Client: The target is the minor capsid protein from Eubacteriales: MDKGKEPLDKNWKSSTIKYDTQLFAENQIEFMKEIGISINFSNISDDDYVAIEEKVSEYLQKKGFNEDYSPNEDGKMCESILDML

The starting nanobody, numbered sequentially, is: EVQLVESGGGLVQPGGSLRLSCTTSTSDFSSYWMGWYRQAPGKQRELVASITPGGRTFYADSMKGRFTISRDNARNTVFLEMNNLTTEDTAVYYCNALLYRRGLGSQIYWGQGTQVTVSS

Consultant: Every structure and every effect on binding here is computed, a judgment from a modelled interface rather than a measurement.

Client: What happens with phenylalanine in place of Tyr100 and tyrosine in place of Ile108, both in the nanobody's CDR3?

Consultant: The starting design has no reliable pose, so neither old residue has known partners. Computed binding goes down, and the mutant's placement is also uncertain, leaving no contacts to explain why.

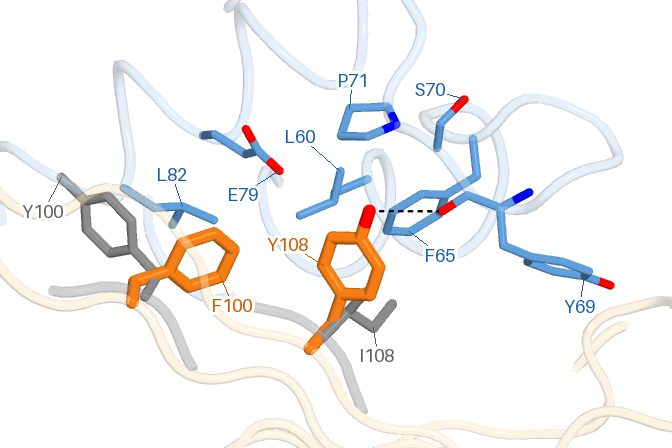
Phe100 and Tyr108 with target Phe65, Tyr69, Glu79 and Leu82, the old binder overlaid on the new pose (old side chains gray, new orange, target blue). Dashes in these pictures mark polar contacts in a single prediction; a bond that most other predictions lack is treated as absent in the text.

Client: And tyrosine in place of Arg56, in CDR2, with threonine in place of Tyr100?

Consultant: Again the original contacts are unknown. This mutant is a poorer predicted binder, still without a settled pose.

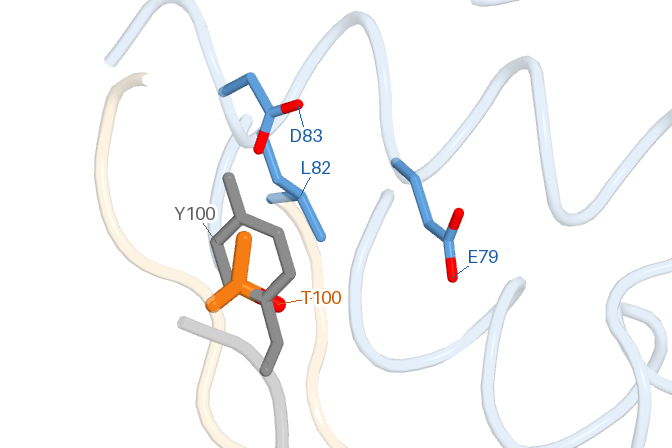
Threonine in place of Tyr100, with target Glu79, Leu82 and Asp83.

Client: What about lysine in place of Tyr100 and tyrosine in place of Ser106?

Consultant: Neither CDR3 residue has established contacts. The pair is predicted to be deleterious, and no trustworthy pose shows why, so the starting design stays.

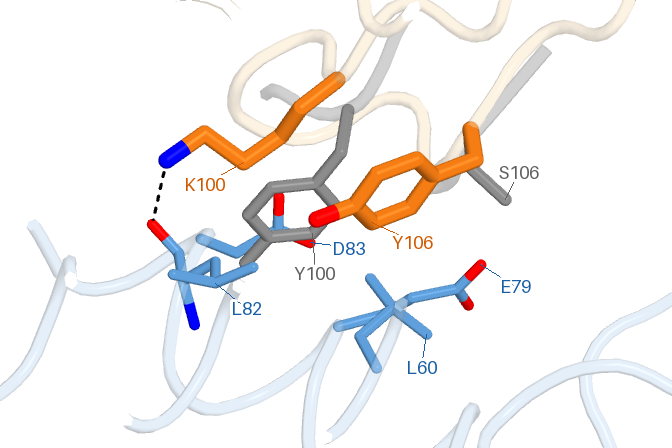
Lys100 and Tyr106 with target Leu60, Glu79, Leu82 and Asp83, the old binder overlaid on the new pose.

Client: Lysine in place of Arg56?

Consultant: The arginine has no known partner. Computed binding goes up, making this the best design so far. A credible pose appears, with Lys56 forming a salt bridge to Glu54 on a target helix. Both residues are positive, so lysine's smaller tip may simply fit better.

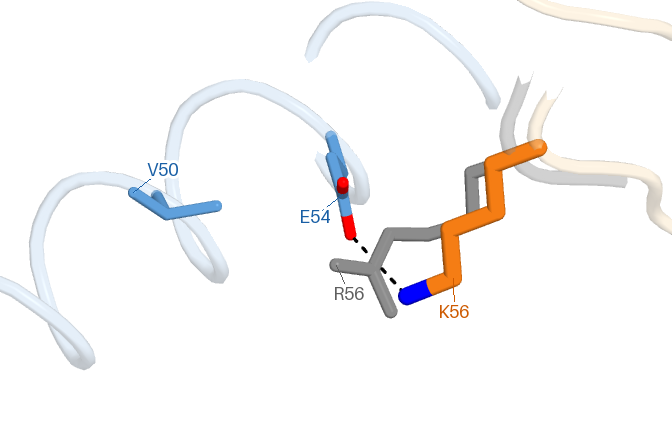
Lysine in place of Arg56, with target Val50 and Glu54.

Client: Keeping Lys56, what about arginine in place of Gly54?

Consultant: This CDR2 glycine makes no consistent contact. The edit is predicted to be deleterious, and the pose becomes uncertain. Contacts offer no explanation.

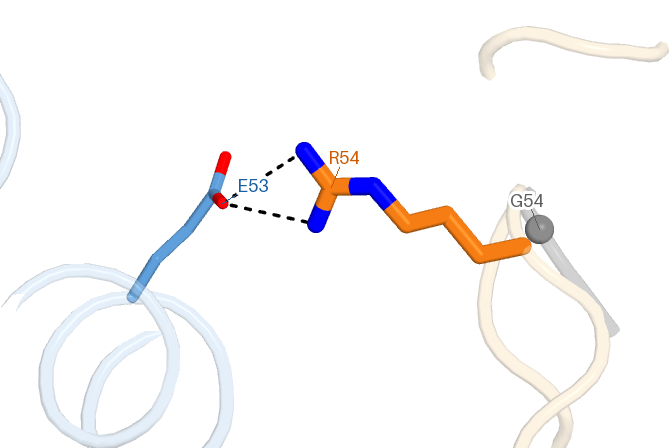
Arginine in place of Gly54, with target Glu53.

Client: Asparagine in place of Trp33, in CDR1?

Consultant: The tryptophan lies against the target's Glu54, Ser57, Glu58 and Gln61, hydrogen-bonding to Gln61. The mutant is a poorer predicted binder. Asn33 keeps only a backbone hydrogen bond to Gln61, while CDR3 loses contacts with target Glu79 and Asp83. Losing the broad ring probably loosens this pose.

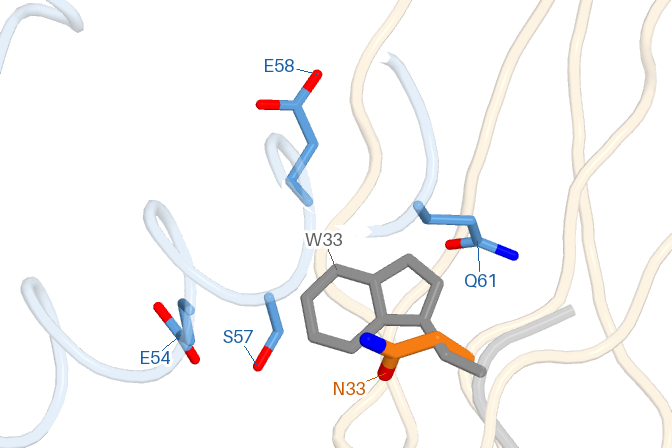
Asparagine in place of Trp33, with target Glu54, Ser57, Glu58 and Gln61.

Client: Next door, arginine in place of Met34?

Consultant: The methionine only grazes the target's Gln61. Computed binding goes down. Arg34 adds no useful contact, and binder Trp33 loses its hydrogen bonds to Gln61, suggesting that the edit disturbs CDR1.

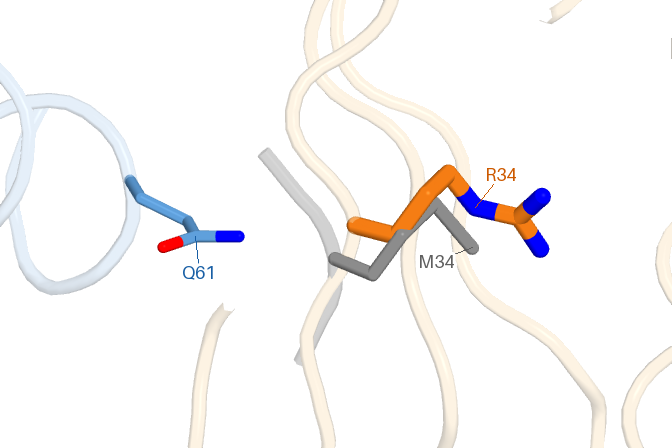
Arginine in place of Met34, with target Gln61.

Client: Suppose the Lys56 design gets asparagine in place of Trp33, arginine in place of Gly54 and phenylalanine in place of Tyr100 together?

Consultant: Trp33 covers the target helix around Gln61, and Gly54 has no steady partner. Tyr100 rests on target Glu79 and Leu82 and hydrogen-bonds to Asp83. The mutant is a far better predicted binder and becomes the best design so far.

Asn33 retains the backbone bond to Gln61, Arg54 meets target Val50, and Phe100 sits against Glu79, Leu82 and Asp83. Binder Thr52 now hydrogen-bonds to target Glu54, which loses its salt bridge to Lys56, and binder Asn96 reaches Gln61. The first two edits each lower computed binding alone, so the combination may let the nanobody settle differently. No single edit earns the credit.

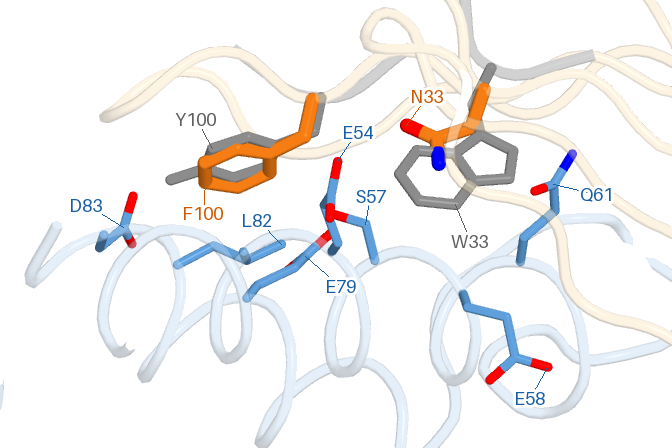
Asn33 and Phe100 with target Glu54, Ser57, Glu58, Gln61, Glu79, Leu82 and Asp83.

Client: From there, phenylalanine in place of Ile108?

Consultant: The isoleucine nestles against the target's Gln61 and its loop residues Phe65 and Tyr69. Computed binding goes down sharply. Phe108 keeps those partners, but binder Asn96, Leu98 and Ser106 lose packing against Gln61, Ser57 and Glu79, respectively. Despite new contacts elsewhere, the larger ring seems to push CDR3 out of position.

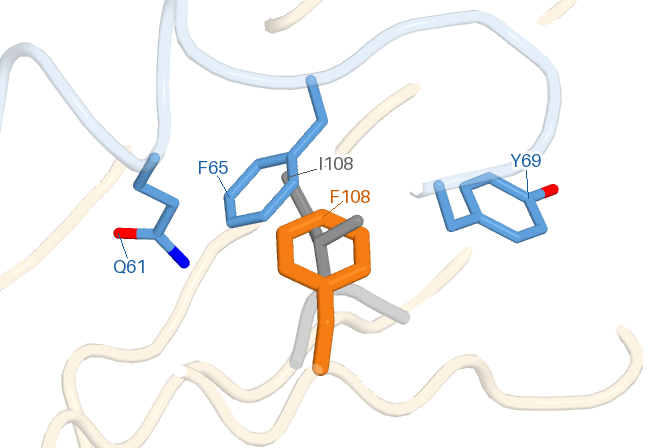
Phenylalanine in place of Ile108, with target Gln61, Phe65 and Tyr69.

Client: How about leucine in place of Ser106 and tryptophan in place of Ile108?

Consultant: Ser106 hydrogen-bonds to target Glu79 through both backbone and side chain, and Ile108 occupies that aromatic patch. The pair is predicted to be strongly deleterious, with no dependable pose. Removing the hydroxyl, adding bulk, or both could be responsible.

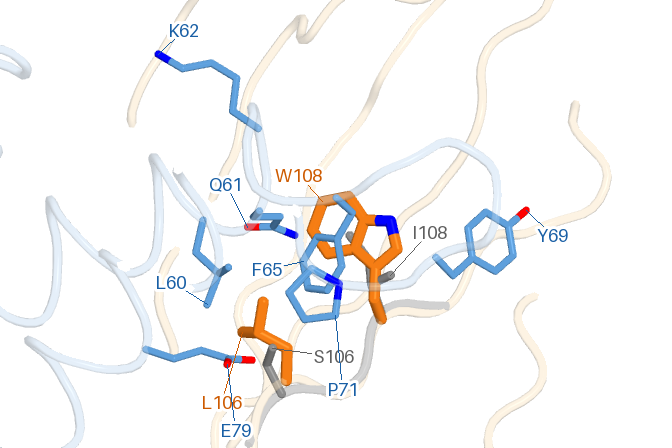
Leu106 and Trp108 overlaid on the earlier pose, with target Gln61, Phe65, Tyr69 and Glu79.

Client: Leucine in place of Asn33, asparagine in place of Arg54 and tyrosine in place of Phe58?

Consultant: Asn33 bonds to the target's Gln61, Arg54 touches its Val50, and Phe58, in CDR2, leans on its Lys55 and Glu58. This is a much poorer predicted binder, with an unresolved pose. Losing positive charge near an acidic helix may contribute, but the edits cannot be separated.

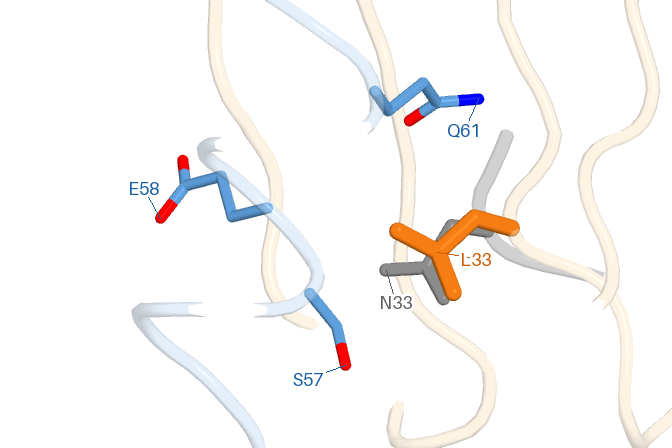
Leucine in place of Asn33, with target Ser57, Glu58 and Gln61.

Client: Then threonine in place of Asn33, lysine in place of Arg54 and tyrosine in place of Phe58?

Consultant: The same contacts are at stake. Computed binding again goes down steeply, and the pose is unreliable. Keeping the positive charge is apparently not enough in this combination.

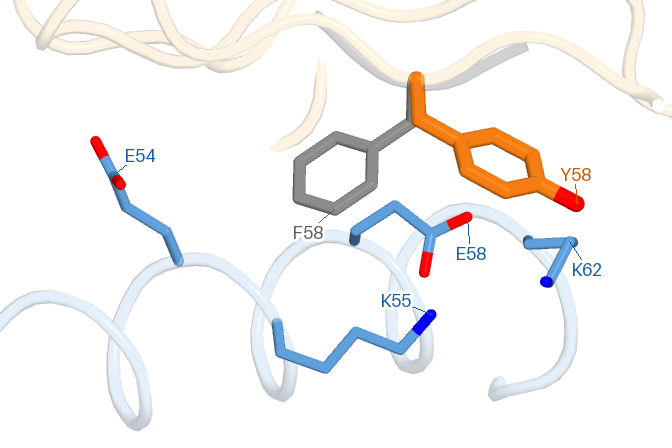
Tyrosine in place of Phe58, overlaid on the earlier pose, with target Lys55 and Glu58.

Client: Lysine in place of Arg54, with leucine in place of Phe100?

Consultant: Arg54 meets target Val50, while Phe100 covers target Glu79, Leu82 and Asp83. The edits are predicted to be highly deleterious, and no clear pose remains. Both keep the general chemistry, so side-chain shape may matter at either site.

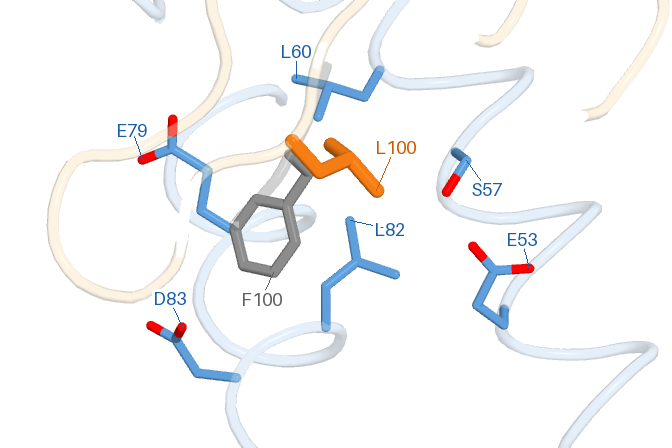
Leucine in place of Phe100, overlaid on the earlier pose, with target Glu79, Leu82 and Asp83.

Client: Phenylalanine in place of Met34, leucine in place of Gly35 and tyrosine in place of Phe100?

Consultant: The two CDR1 residues just brush target Gln61, and Phe100 lies against target Leu82 and its acidic neighbors. The mutant is a far poorer predicted binder and cannot be placed with confidence. Crowding in CDR1 is plausible, though the restored hydroxyl could also matter.

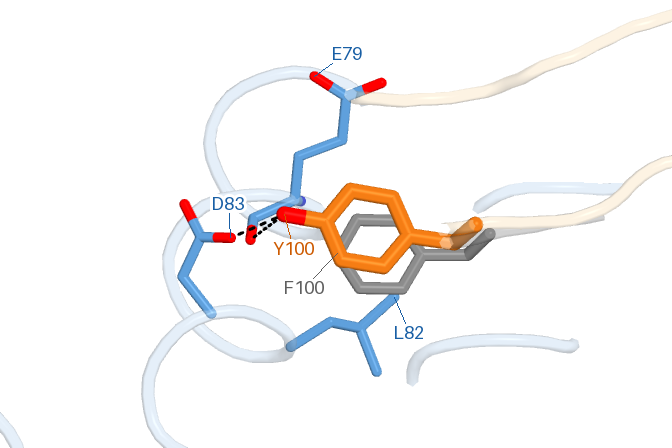
Tyrosine in place of Phe100, with target Glu79, Leu82 and Asp83.

Client: What does glutamate in place of Arg54 do alone?

Consultant: The arginine's contact is target Val50. Computed binding goes down a long way. The new glutamate finds no steady partner, binder Thr52 leaves target Glu54, and binder Leu98 leaves target Ser57, although Lys56 regains its salt bridge. The target's nearby Glu53 and Glu54 probably repel the negative charge.

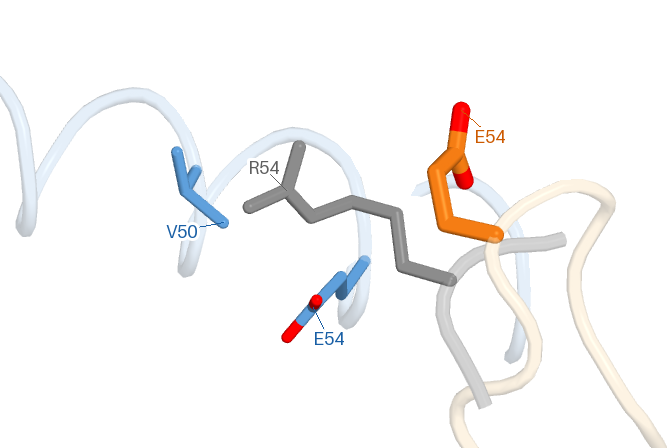
Glutamate in place of Arg54, with target Val50 and Glu54.

Client: And arginine in place of Thr52?

Consultant: This CDR2 threonine touches and hydrogen-bonds to target Glu54. The edit is predicted to be strongly deleterious. Arg52 forms a salt bridge with target Glu53, but the threonine's contacts disappear, as does the packing of binder Arg54 on Val50 and Leu98 on Ser57. The charge suits this helix, but the side chain is probably too long here.

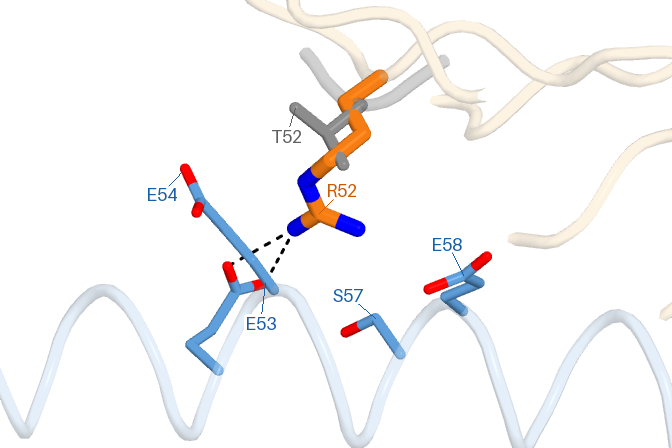
Arginine in place of Thr52, with target Glu53, Glu54, Ser57 and Glu58.

Client: Lysine in place of Pro53 and threonine in place of Phe58?

Consultant: The CDR2 proline has no lasting contact, and Phe58 rests on target Lys55 and Glu58. This mutant is a better predicted binder, so both edits stay. Lys53 forms a salt bridge with target Glu53, Thr58 hydrogen-bonds to target Glu58, and binder Arg54 now bridges to both Glu53 and Glu54. Framework Tyr37 loses a hydrogen bond to the backbone of target Gln61. A closer match to the acidic helix likely explains the gain, though neither edit is isolated.

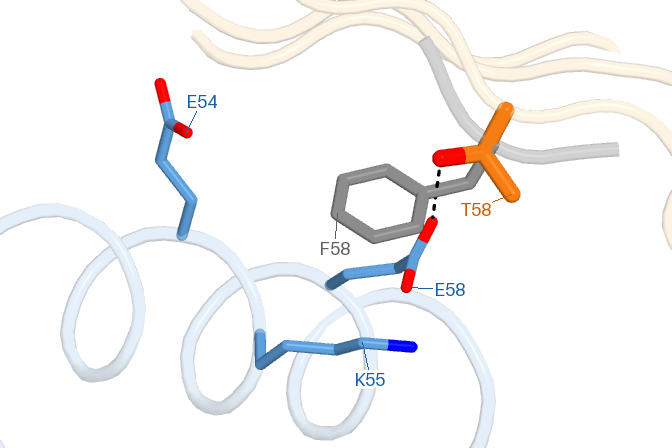
Threonine in place of Phe58, with target Glu54, Lys55 and Glu58.

Client: Which design is best overall?

Consultant: That one, a far better predicted binder than the start, with a confidently modelled interface. It carries Asn33, Lys53, Arg54, Lys56, Thr58 and Phe100: EVQLVESGGGLVQPGGSLRLSCTTSTSDFSSYNMGWYRQAPGKQRELVASITKRGKTTYADSMKGRFTISRDNARNTVFLEMNNLTTEDTAVYYCNALLFRRGLGSQIYWGQGTQVTVSS

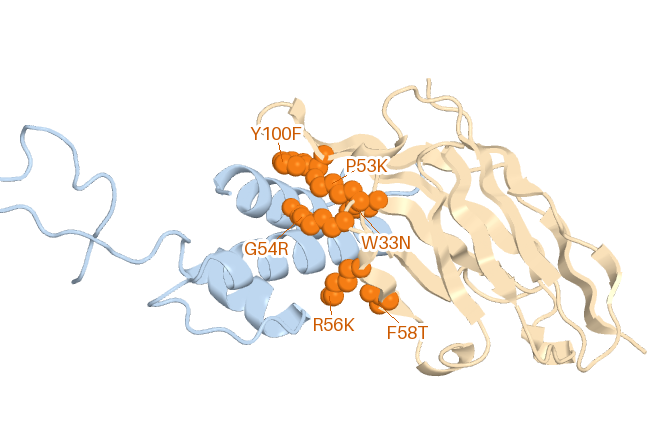
The whole final complex, target pale blue and binder pale orange, with side chains that differ from the start as orange spheres.

Client: So what does this target want from a binder?

Consultant: The predictions favor positive side chains at binder positions 53, 54 and 56, facing target Glu53 and Glu54, with a small hydroxyl-bearing residue at 58 for target Glu58. Target Gln61 takes hydrogen bonds from Asn96 and the backbone of Asn33.

In CDR3, they favor aliphatic Leu98 and Ile108 against the patch around target Phe65, aromatic Phe100 against Leu82, Ser106 bonding to Glu79, and Arg102 and Gly103 bonding to Asp83. Framework Tyr37 and Leu47 pack against target Lys62, and Trp110 against target Tyr69.

They disfavor negative charge at binder position 54, arginine at 34 or 52, and aromatic bulk at 108. A new salt bridge may not repay lost packing, and edits predicted to be deleterious alone can belong to a beneficial combination.